Editing a nanobody against a VOC family protein

The target is a VOC family protein from Hyphomicrobiales: MQLWQNSKEYPLTSTDLKFRGGRNIAMKLPPHQYEATITFYRDTLGLDVKQTSDNSHAVDYGPIRLWLDRCVKASHAELWLDIGTNDTKAAAQHLAQKDVVRCDAIEELPANFDGYWIASPAGVVHIVSGYEDSGAV

The starting nanobody, numbered sequentially rather than by an antibody scheme: QVKLQESGGGLVQPGGSLRLSCASSVPIFSFDIVGWYRQAPGKQRELVAGIRPFGRRDYADSVKGRFTISRDDAKNTVFLQMNSLTTEDTAVYYCNAKDFSGKDTYDYWGQGTQVTVSS

Modelled complex:
Amino acid sequence: MQLWQNSKEYPLTSTDLKFRGGRNIAMKLPPHQYEATITFYRDTLGLDVKQTSDNSHAVDYGPIRLWLDRCVKASHAELWLDIGTNDTKAAAQHLAQKDVVRCDAIEELPANFDGYWIASPAGVVHIVSGYEDSGAV
Amino acid sequence: QVKLQESGGGLVQPGGSLRLSCASSVPIFSFDIVGWYRQAPGKQRELVAGIRPFGRRDYADSVKGRFTISRDDAKNTVFLQMNSLTTEDTAVYYCNAKDFSGKDTYDYWGQGTQVTVSS
Repeated sequence: MQLWQNSKEYPLTSTDLKFRGGRNIAMKLPPHQYEATITFYRDTLGLDVKQTSDNSHAVDYGPIRLWLDRCVKASHAELWLDIGTNDTKAAAQHLAQKDVVRCDAIEELPANFDGYWIASPAGVVHIVSGYEDSGAV
Repeated sequence: QVKLQESGGGLVQPGGSLRLSCASSVPIFSFDIVGWYRQAPGKQRELVAGIRPFGRRDYADSVKGRFTISRDDAKNTVFLQMNSLTTEDTAVYYCNAKDFSGKDTYDYWGQGTQVTVSS
């Protein structure tokens, strides 16, 4: 029987929930550490660093896009990760059934943004958002 | 062939509001940053608002609290809600999308939409 092969030839039902790791990491930095951190990646390590706004830089970190964000509310540096899913509503139900903590108040998302914030068991913040599974080929 | 098309510009009185839209020919989530720039006569083009992965929004200081950027991924559209407009907001507003590739930044631009704030 070719159950998984059928999913690649025909769309799977929404009940076949999938997750994959994303390619973005946001380093949320207290203001007093922000400039020194930019200097470290750009000048000490020699990585490509682009300023993207008054309060953010993007670091070319190989397969990862590393965002350096000035965060006035932060008391220490944190790394926030992303997780893609083929069905954000089903993922929310699944995560709730597993008692995964939502933390949507941590940072406001735009209206109609297809995603939400969760905390892992170790307290690591992740955004959960949608993706197309068929684009993996 | 990325195409960005703005709409919603026009003439408005000081204190008024406008909502700009930018329709994209490709999914908005495929860009690293999508947003709005503006250019007043005789001035350099300046960032107004941007939205990036993780949904972070960035605004120019001159528009904070008055303008709100949002996006609707299902409609491949980015919006700029502009409230409490002043004559200093008069400019051509451009939709912009950015893809990063190593040292390079690839920019895609709309044709622009005129916003005029005049009593």

All structures and binding changes described here are predictions from a computational model, not experimental observations.

1. Q: What does Phe100Val, in the binder's CDR3, do?

A: Computed binding goes down, so the starting design remains the parent sequence. Phe100 lies against target Lys50, Thr52, Ala58, Arg65 and Trp67, whereas the valine variant cannot be placed reliably. Valine is probably too small to cover this patch.

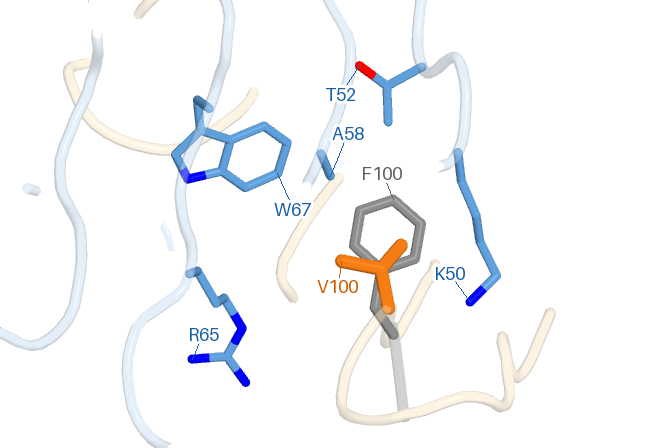
Phe100Val near target Lys50, Arg65 and Trp67, with the old side chain gray, the new one orange and target residues blue. Only one of the repeated predictions is pictured each time, with dashes for its possible hydrogen bonds; the text counts only contacts that most of the models share.

2. Q: How does Arg52Tyr, in CDR2, fare?

A: Predicted affinity is about the same, and the edit is not kept. Arginine forms a salt bridge with target Asp69, hydrogen-bonds to Ser56 and touches Trp67. Tyrosine instead meets target Thr52 and Ser53, hydrogen-bonding to the Thr52 backbone. The gains and losses may cancel.

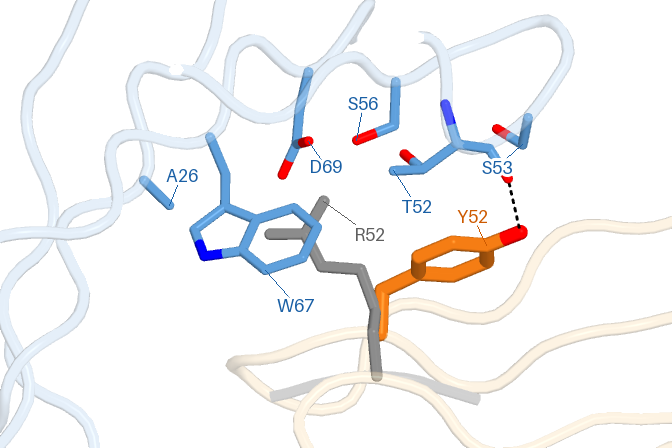
Arg52Tyr with target Thr52, Ser53, Ser56, Trp67 and Asp69.

3. Q: What follows from adding a hydroxyl to CDR2 with Phe54Tyr?

A: The variant is predicted to bind worse and is dropped. Phe54 sits in a largely hydrophobic pocket that includes target Ile25, Ala26, Trp80, Leu81, Trp117 and Ile127. Tyrosine yields no dependable complex, perhaps because its hydroxyl is costly to bury there.

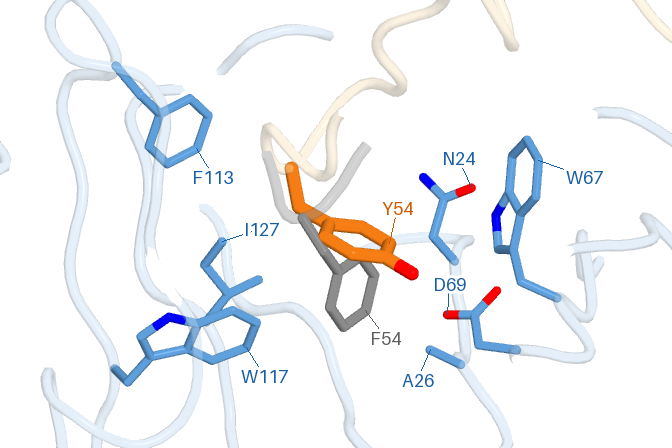
Phe54Tyr among target Asn24, Ala26, Trp117 and Ile127.

4. Q: What happens with Arg57Gly, also in CDR2?

A: Computed binding holds roughly level, and the parent sequence stays. Arginine pairs with target Glu108 and rests against Pro110, while glycine makes no lasting contact. That salt bridge seems to contribute little.

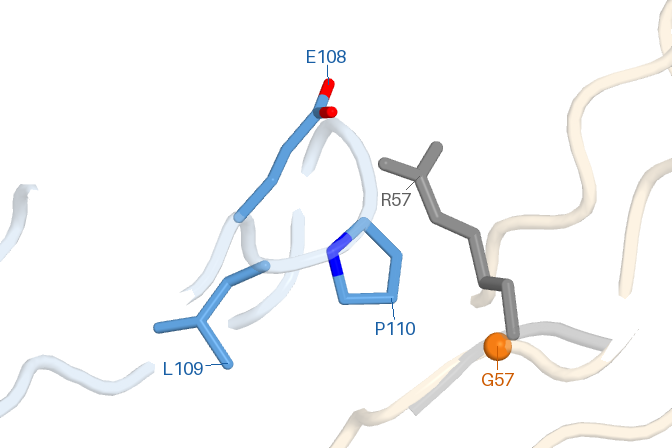
Arg57Gly beside target Glu108, Leu109 and Pro110.

5. Q: How does Arg52Asn, in CDR2, compare?

A: It is predicted to bind far better and becomes the parent sequence. Asparagine gives up the bonds to target Ser56 and Asp69 but still touches Trp67. Binder Phe54 now reaches Trp67 too, and binder Arg56 hydrogen-bonds to the backbone of target Asn55. A compact residue here may let the surrounding loop settle more closely.

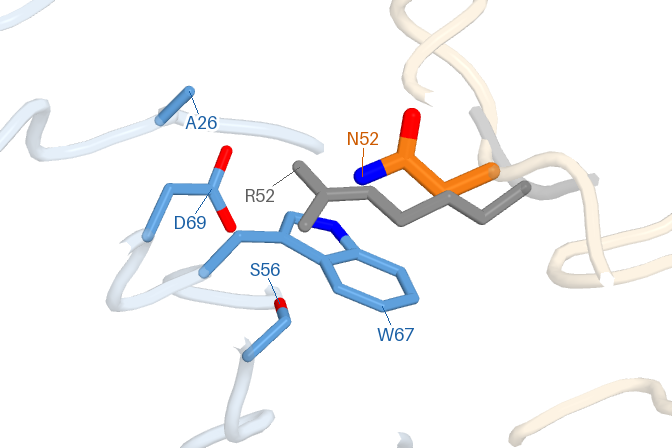
Arg52Asn with target Ala26, Ser56, Trp67 and Asp69.

6. Q: What do Phe29Tyr in CDR1, Gly55Ala and Asp58Ala in CDR2, and Ser101Glu in CDR3 do together?

A: The combination outperforms the parent sequence in silico and is carried forward. Where Phe29 touches target Glu132, Tyr29 hydrogen-bonds to target Asn24, Asp82 and the Arg23 backbone. Ala55 rests against target Pro110 and Phe113, which glycine only grazes. Binder position 58 loses its hydrogen bond to target Ser53, and position 101 has no steady partner before or after. Binder Arg56 also gains a salt bridge with target Asp69. No edit can be credited alone.

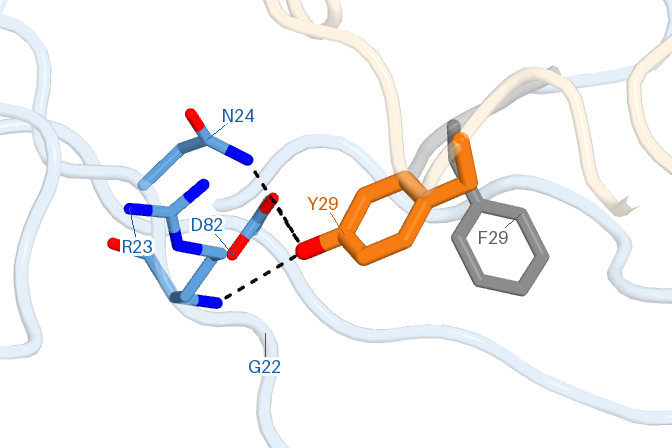
Phe29Tyr near target Arg23, Asn24 and Asp82, with the old binder laid onto the new pose.

7. Q: What is the effect of Arg57Met in CDR2?

A: Predicted affinity is essentially unchanged, so arginine stays. Both side chains lie against target Pro110. Binder Tyr29 trades its hydrogen bonds to target Arg23, Asn24 and Asp82 for contacts with Arg20 and Tyr131, suggesting that it has alternative resting places.

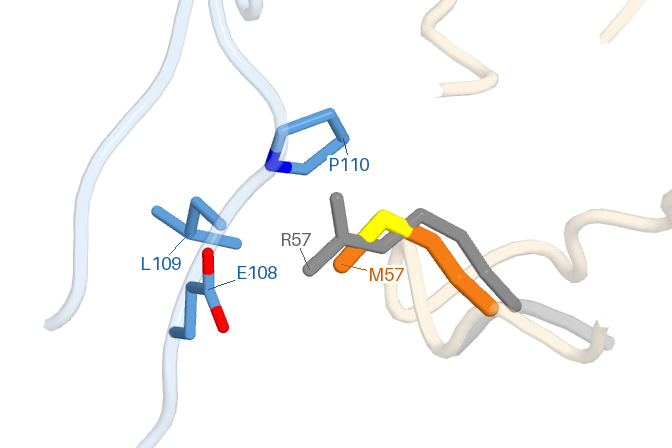
Arg57Met beside target Glu108, Leu109 and Pro110.

8. Q: How does Ala55Asp, in CDR2, turn out?

A: Computed binding goes down sharply, and alanine is retained. Aspartate touches target Leu109 in place of Pro110 and Phe113, and binder Tyr29 loses hydrogen bonds to target Arg23 and Asn24. A carboxylate probably suits neither this nonpolar patch nor the nearby target Glu108.

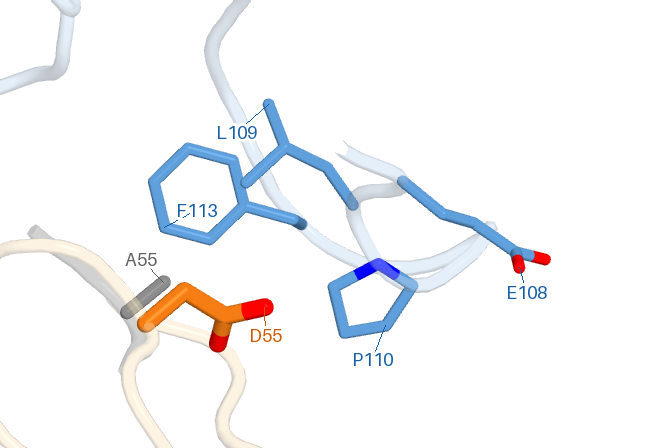
Ala55Asp with target Glu108, Leu109, Pro110 and Phe113.

9. Q: What about Ile33Glu in CDR1, Phe54Ile in CDR2, and Phe100Tyr and Thr105Met in CDR3?

A: The set is strongly disfavored by the calculation and is discarded. In the parent sequence, Ile33 touches target Thr52 and Trp67, Phe54 fills its pocket, Phe100 covers its patch and Thr105 skims target Lys50. The variant has no trustworthy docked arrangement. Disrupted hydrophobic contact is a plausible cause, but the edits cannot be separated.

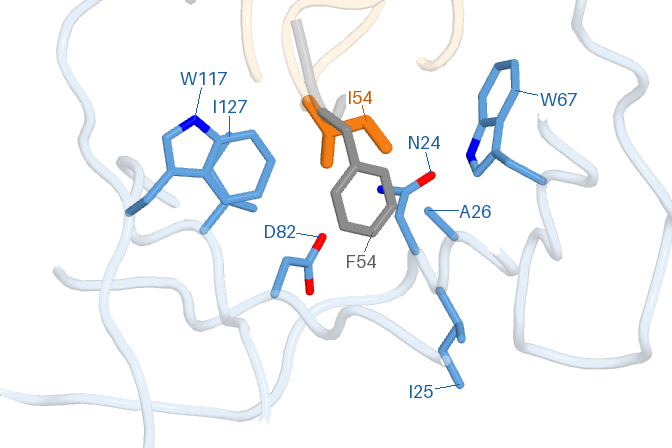
Phe54Ile among target Ile25, Ala26, Trp67, Trp117 and Ile127.

10. Q: What does Asn52Tyr do in CDR2?

A: It underperforms in silico by a wide margin, so asparagine stays. Tyrosine again reaches target Thr52 and Ser53, leaving Trp67, while binder Tyr29 shifts toward target Tyr131. This agrees with trial 2, where tyrosine only matches arginine: the same residue can look neutral or costly depending on what it replaces.

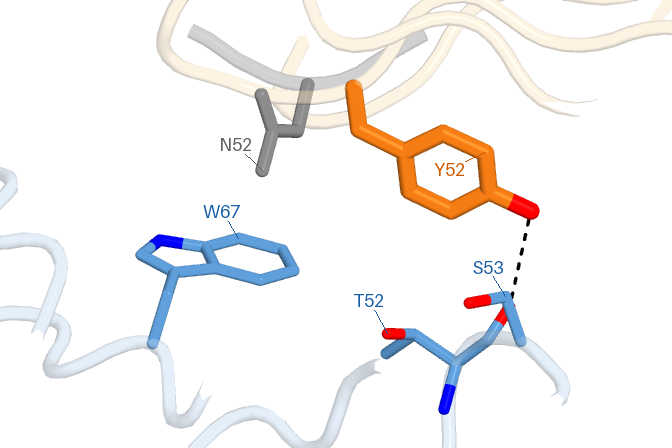
Asn52Tyr with target Thr52, Ser53 and Trp67.

11. Q: How does Pro27Asp, in CDR1, fare?

A: Predicted affinity is higher, and the edit joins the parent sequence. Proline has no steady partner, whereas aspartate forms a salt bridge with target Arg20. In the binder's framework, Ala74 gains contact with target Tyr131 and Arg71 loses target Phe113. The gain likely comes from putting an unused position to work with a complementary charge.

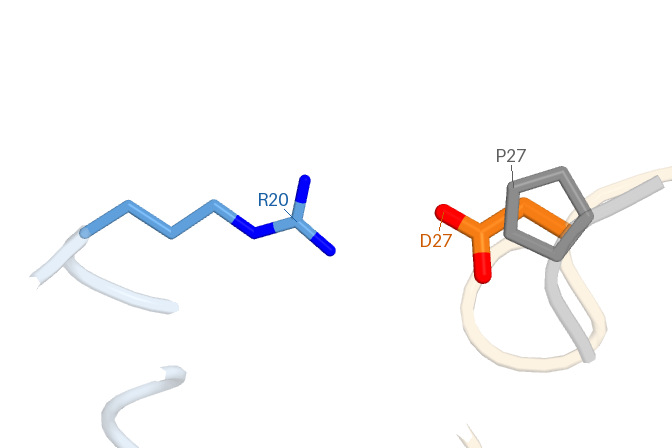
Pro27Asp beside target Arg20.

12. Q: What happens with Pro53Glu in CDR2?

A: The variant is predicted to bind far worse and is set aside. Proline nestles against target Asn24 and Trp67, and with glutamate no convincing complex emerges. The edit may both bury a charge and loosen the loop that presents binder Phe54.

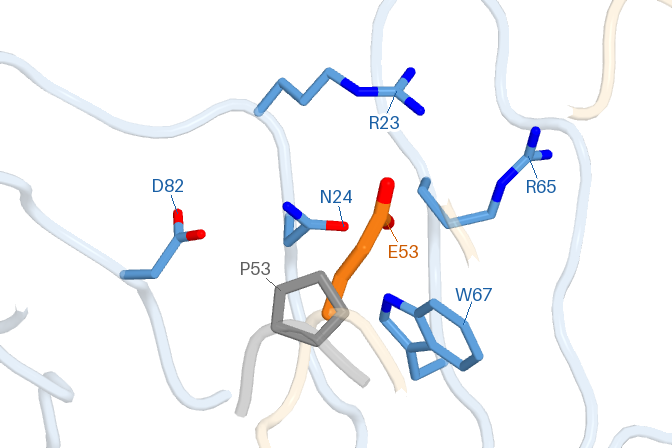
Pro53Glu near target Asn24, Arg65 and Trp67, with the variant laid onto the earlier design's pose.

13. Q: And Pro53Phe, at the same position?

A: Predicted affinity is much lower, so proline remains. Phenylalanine keeps target Asn24 but touches Asp82 instead of Trp67, and binder Tyr29 loses hydrogen bonds to target Arg23 and Asn24. Since charged and aromatic replacements both fare poorly, proline's small size or rigidity probably matters.

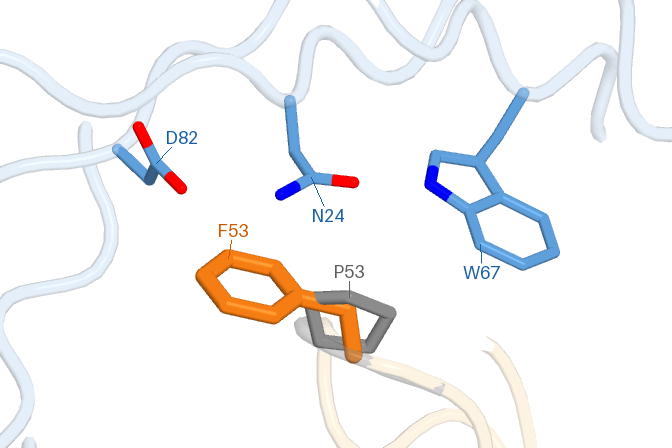
Pro53Phe with target Asn24, Trp67 and Asp82.

14. Q: What does Ala58Leu, in the binder's CDR2, change?

A: Computed binding goes down, and the edit is not kept. Leucine makes fuller contact with target Ser53, which alanine only brushes. The contacts do not explain the decline.

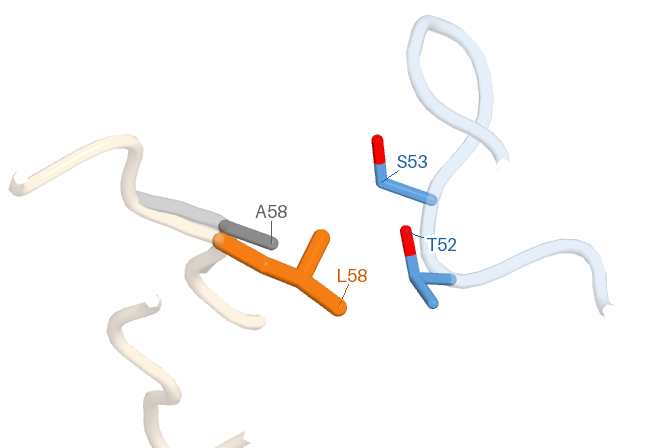
Ala58Leu beside target Thr52 and Ser53.

15. Q: How do Tyr29Leu and Asp32Glu in CDR1, Asn52Phe in CDR2, and Gly102Gln in CDR3 combine?

A: They greatly underperform in silico, and none is retained. Leu29 moves to target Tyr131 and Glu132, without tyrosine's hydrogen bonds. Glu32 loses the salt bridges that Asp32 makes with target Arg23 and Arg65, despite having the same charge. Phe52 touches target Thr52 as well as Trp67, and Gln102 loses glycine's backbone hydrogen bond to target Lys50. The whole binder shifts, and this trial cannot apportion the blame.

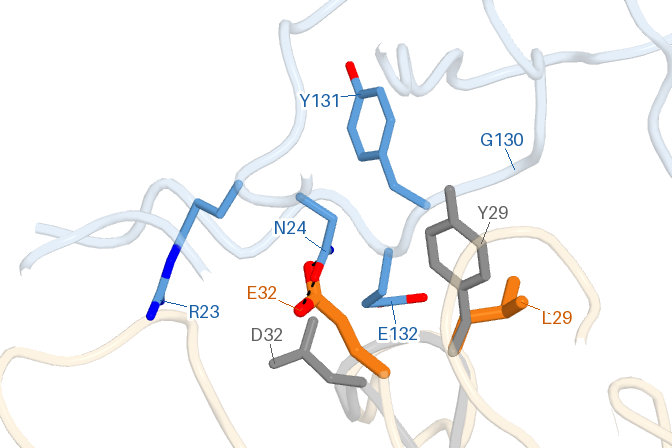
Tyr29Leu and Asp32Glu near target Arg23, Asn24, Tyr131 and Glu132, with the old binder laid onto the new pose.

16. Q: What does Asn52Phe do by itself?

A: It is heavily disfavored by the calculation, and the parent sequence stands. Asparagine sits against target Trp67, but the phenylalanine variant finds no reliable placement. This edit could be enough to account for trial 15. Together with arginine and tyrosine, it suggests that bulky residues fit poorly here.

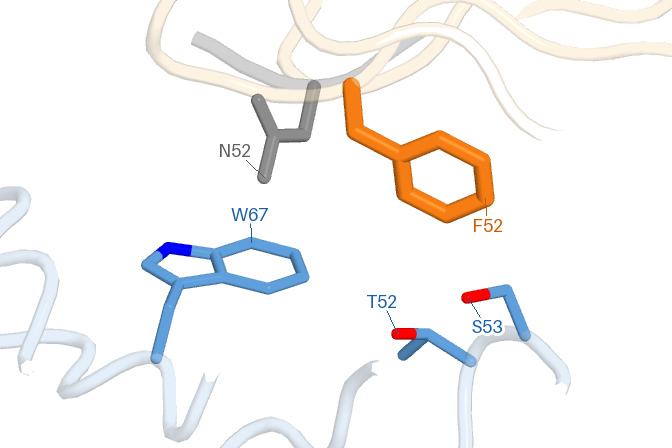
Asn52Phe with target Thr52, Ser53 and Trp67.

17. Q: What results from Tyr29Phe in CDR1, Asn52Ala and Arg56Leu in CDR2, and Phe100Tyr in CDR3?

A: Computed binding falls steeply, and the edits are dropped. They remove the hydroxyl of Tyr29, shrink the side chain beside target Trp67, take away the charge that pairs with target Asp69, and add a hydroxyl to the ring beside target Arg65. The variant's position on the target is uncertain, and any of these changes may contribute.

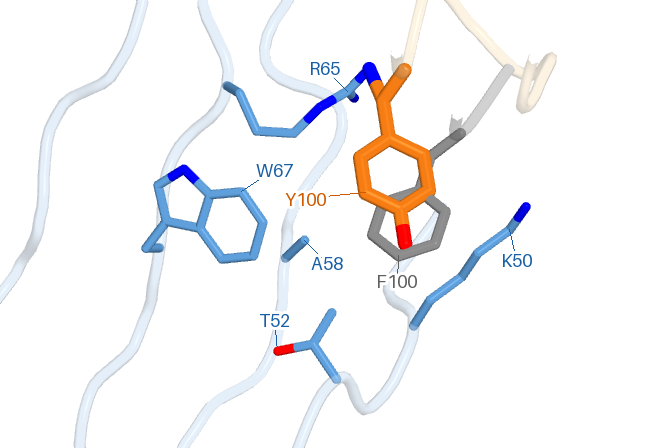
Phe100Tyr among target Lys50, Thr52, Ala58, Arg65 and Trp67.

The best design overall comes from trial 11 and is predicted to bind far better than the start, in a confidently modelled complex. It carries Pro27Asp, Phe29Tyr, Arg52Asn, Gly55Ala, Asp58Ala and Ser101Glu.

Its sequence is: QVKLQESGGGLVQPGGSLRLSCASSVDIYSFDIVGWYRQAPGKQRELVAGINPFARRAYADSVKGRFTISRDDAKNTVFLQMNSLTTEDTAVYYCNAKDFEGKDTYDYWGQGTQVTVSS

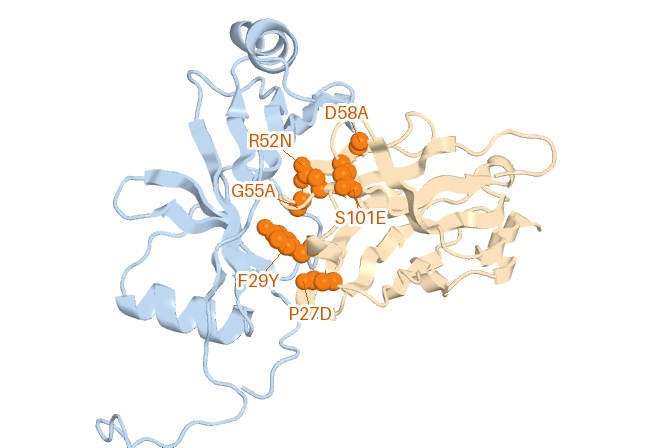
The whole final complex, with the target pale blue, the binder pale orange and side chains that differ from the start as orange spheres.

Against this target, the predictions favor a compact CDR2 built around Phe54, which fills the pocket lined by target Trp80, Trp117 and Ile127. Beside it, they favor a small Asn52 and a rigid Pro53 against target Trp67, and a small, uncharged Ala55 against target Pro110 and Phe113. Binder Ile33 and Phe100 extend the nonpolar contact over target Thr52, with the aromatic ring preferred to valine at position 100.

Around this core, the favored design matches polar partners: binder Asp27 with target Arg20, binder Asp32 with target Arg23 and Arg65, binder Arg56 with target Asp69, and binder Tyr29 with target Asn24 and Asp82. Of these, only Asp27 is tested alone. Binder position 57 tolerates both glycine and methionine.

The predictions argue against bulky residues at binder positions 52 and 53, negative charge at 53 or 55, a ring hydroxyl at 54 and leucine at 58.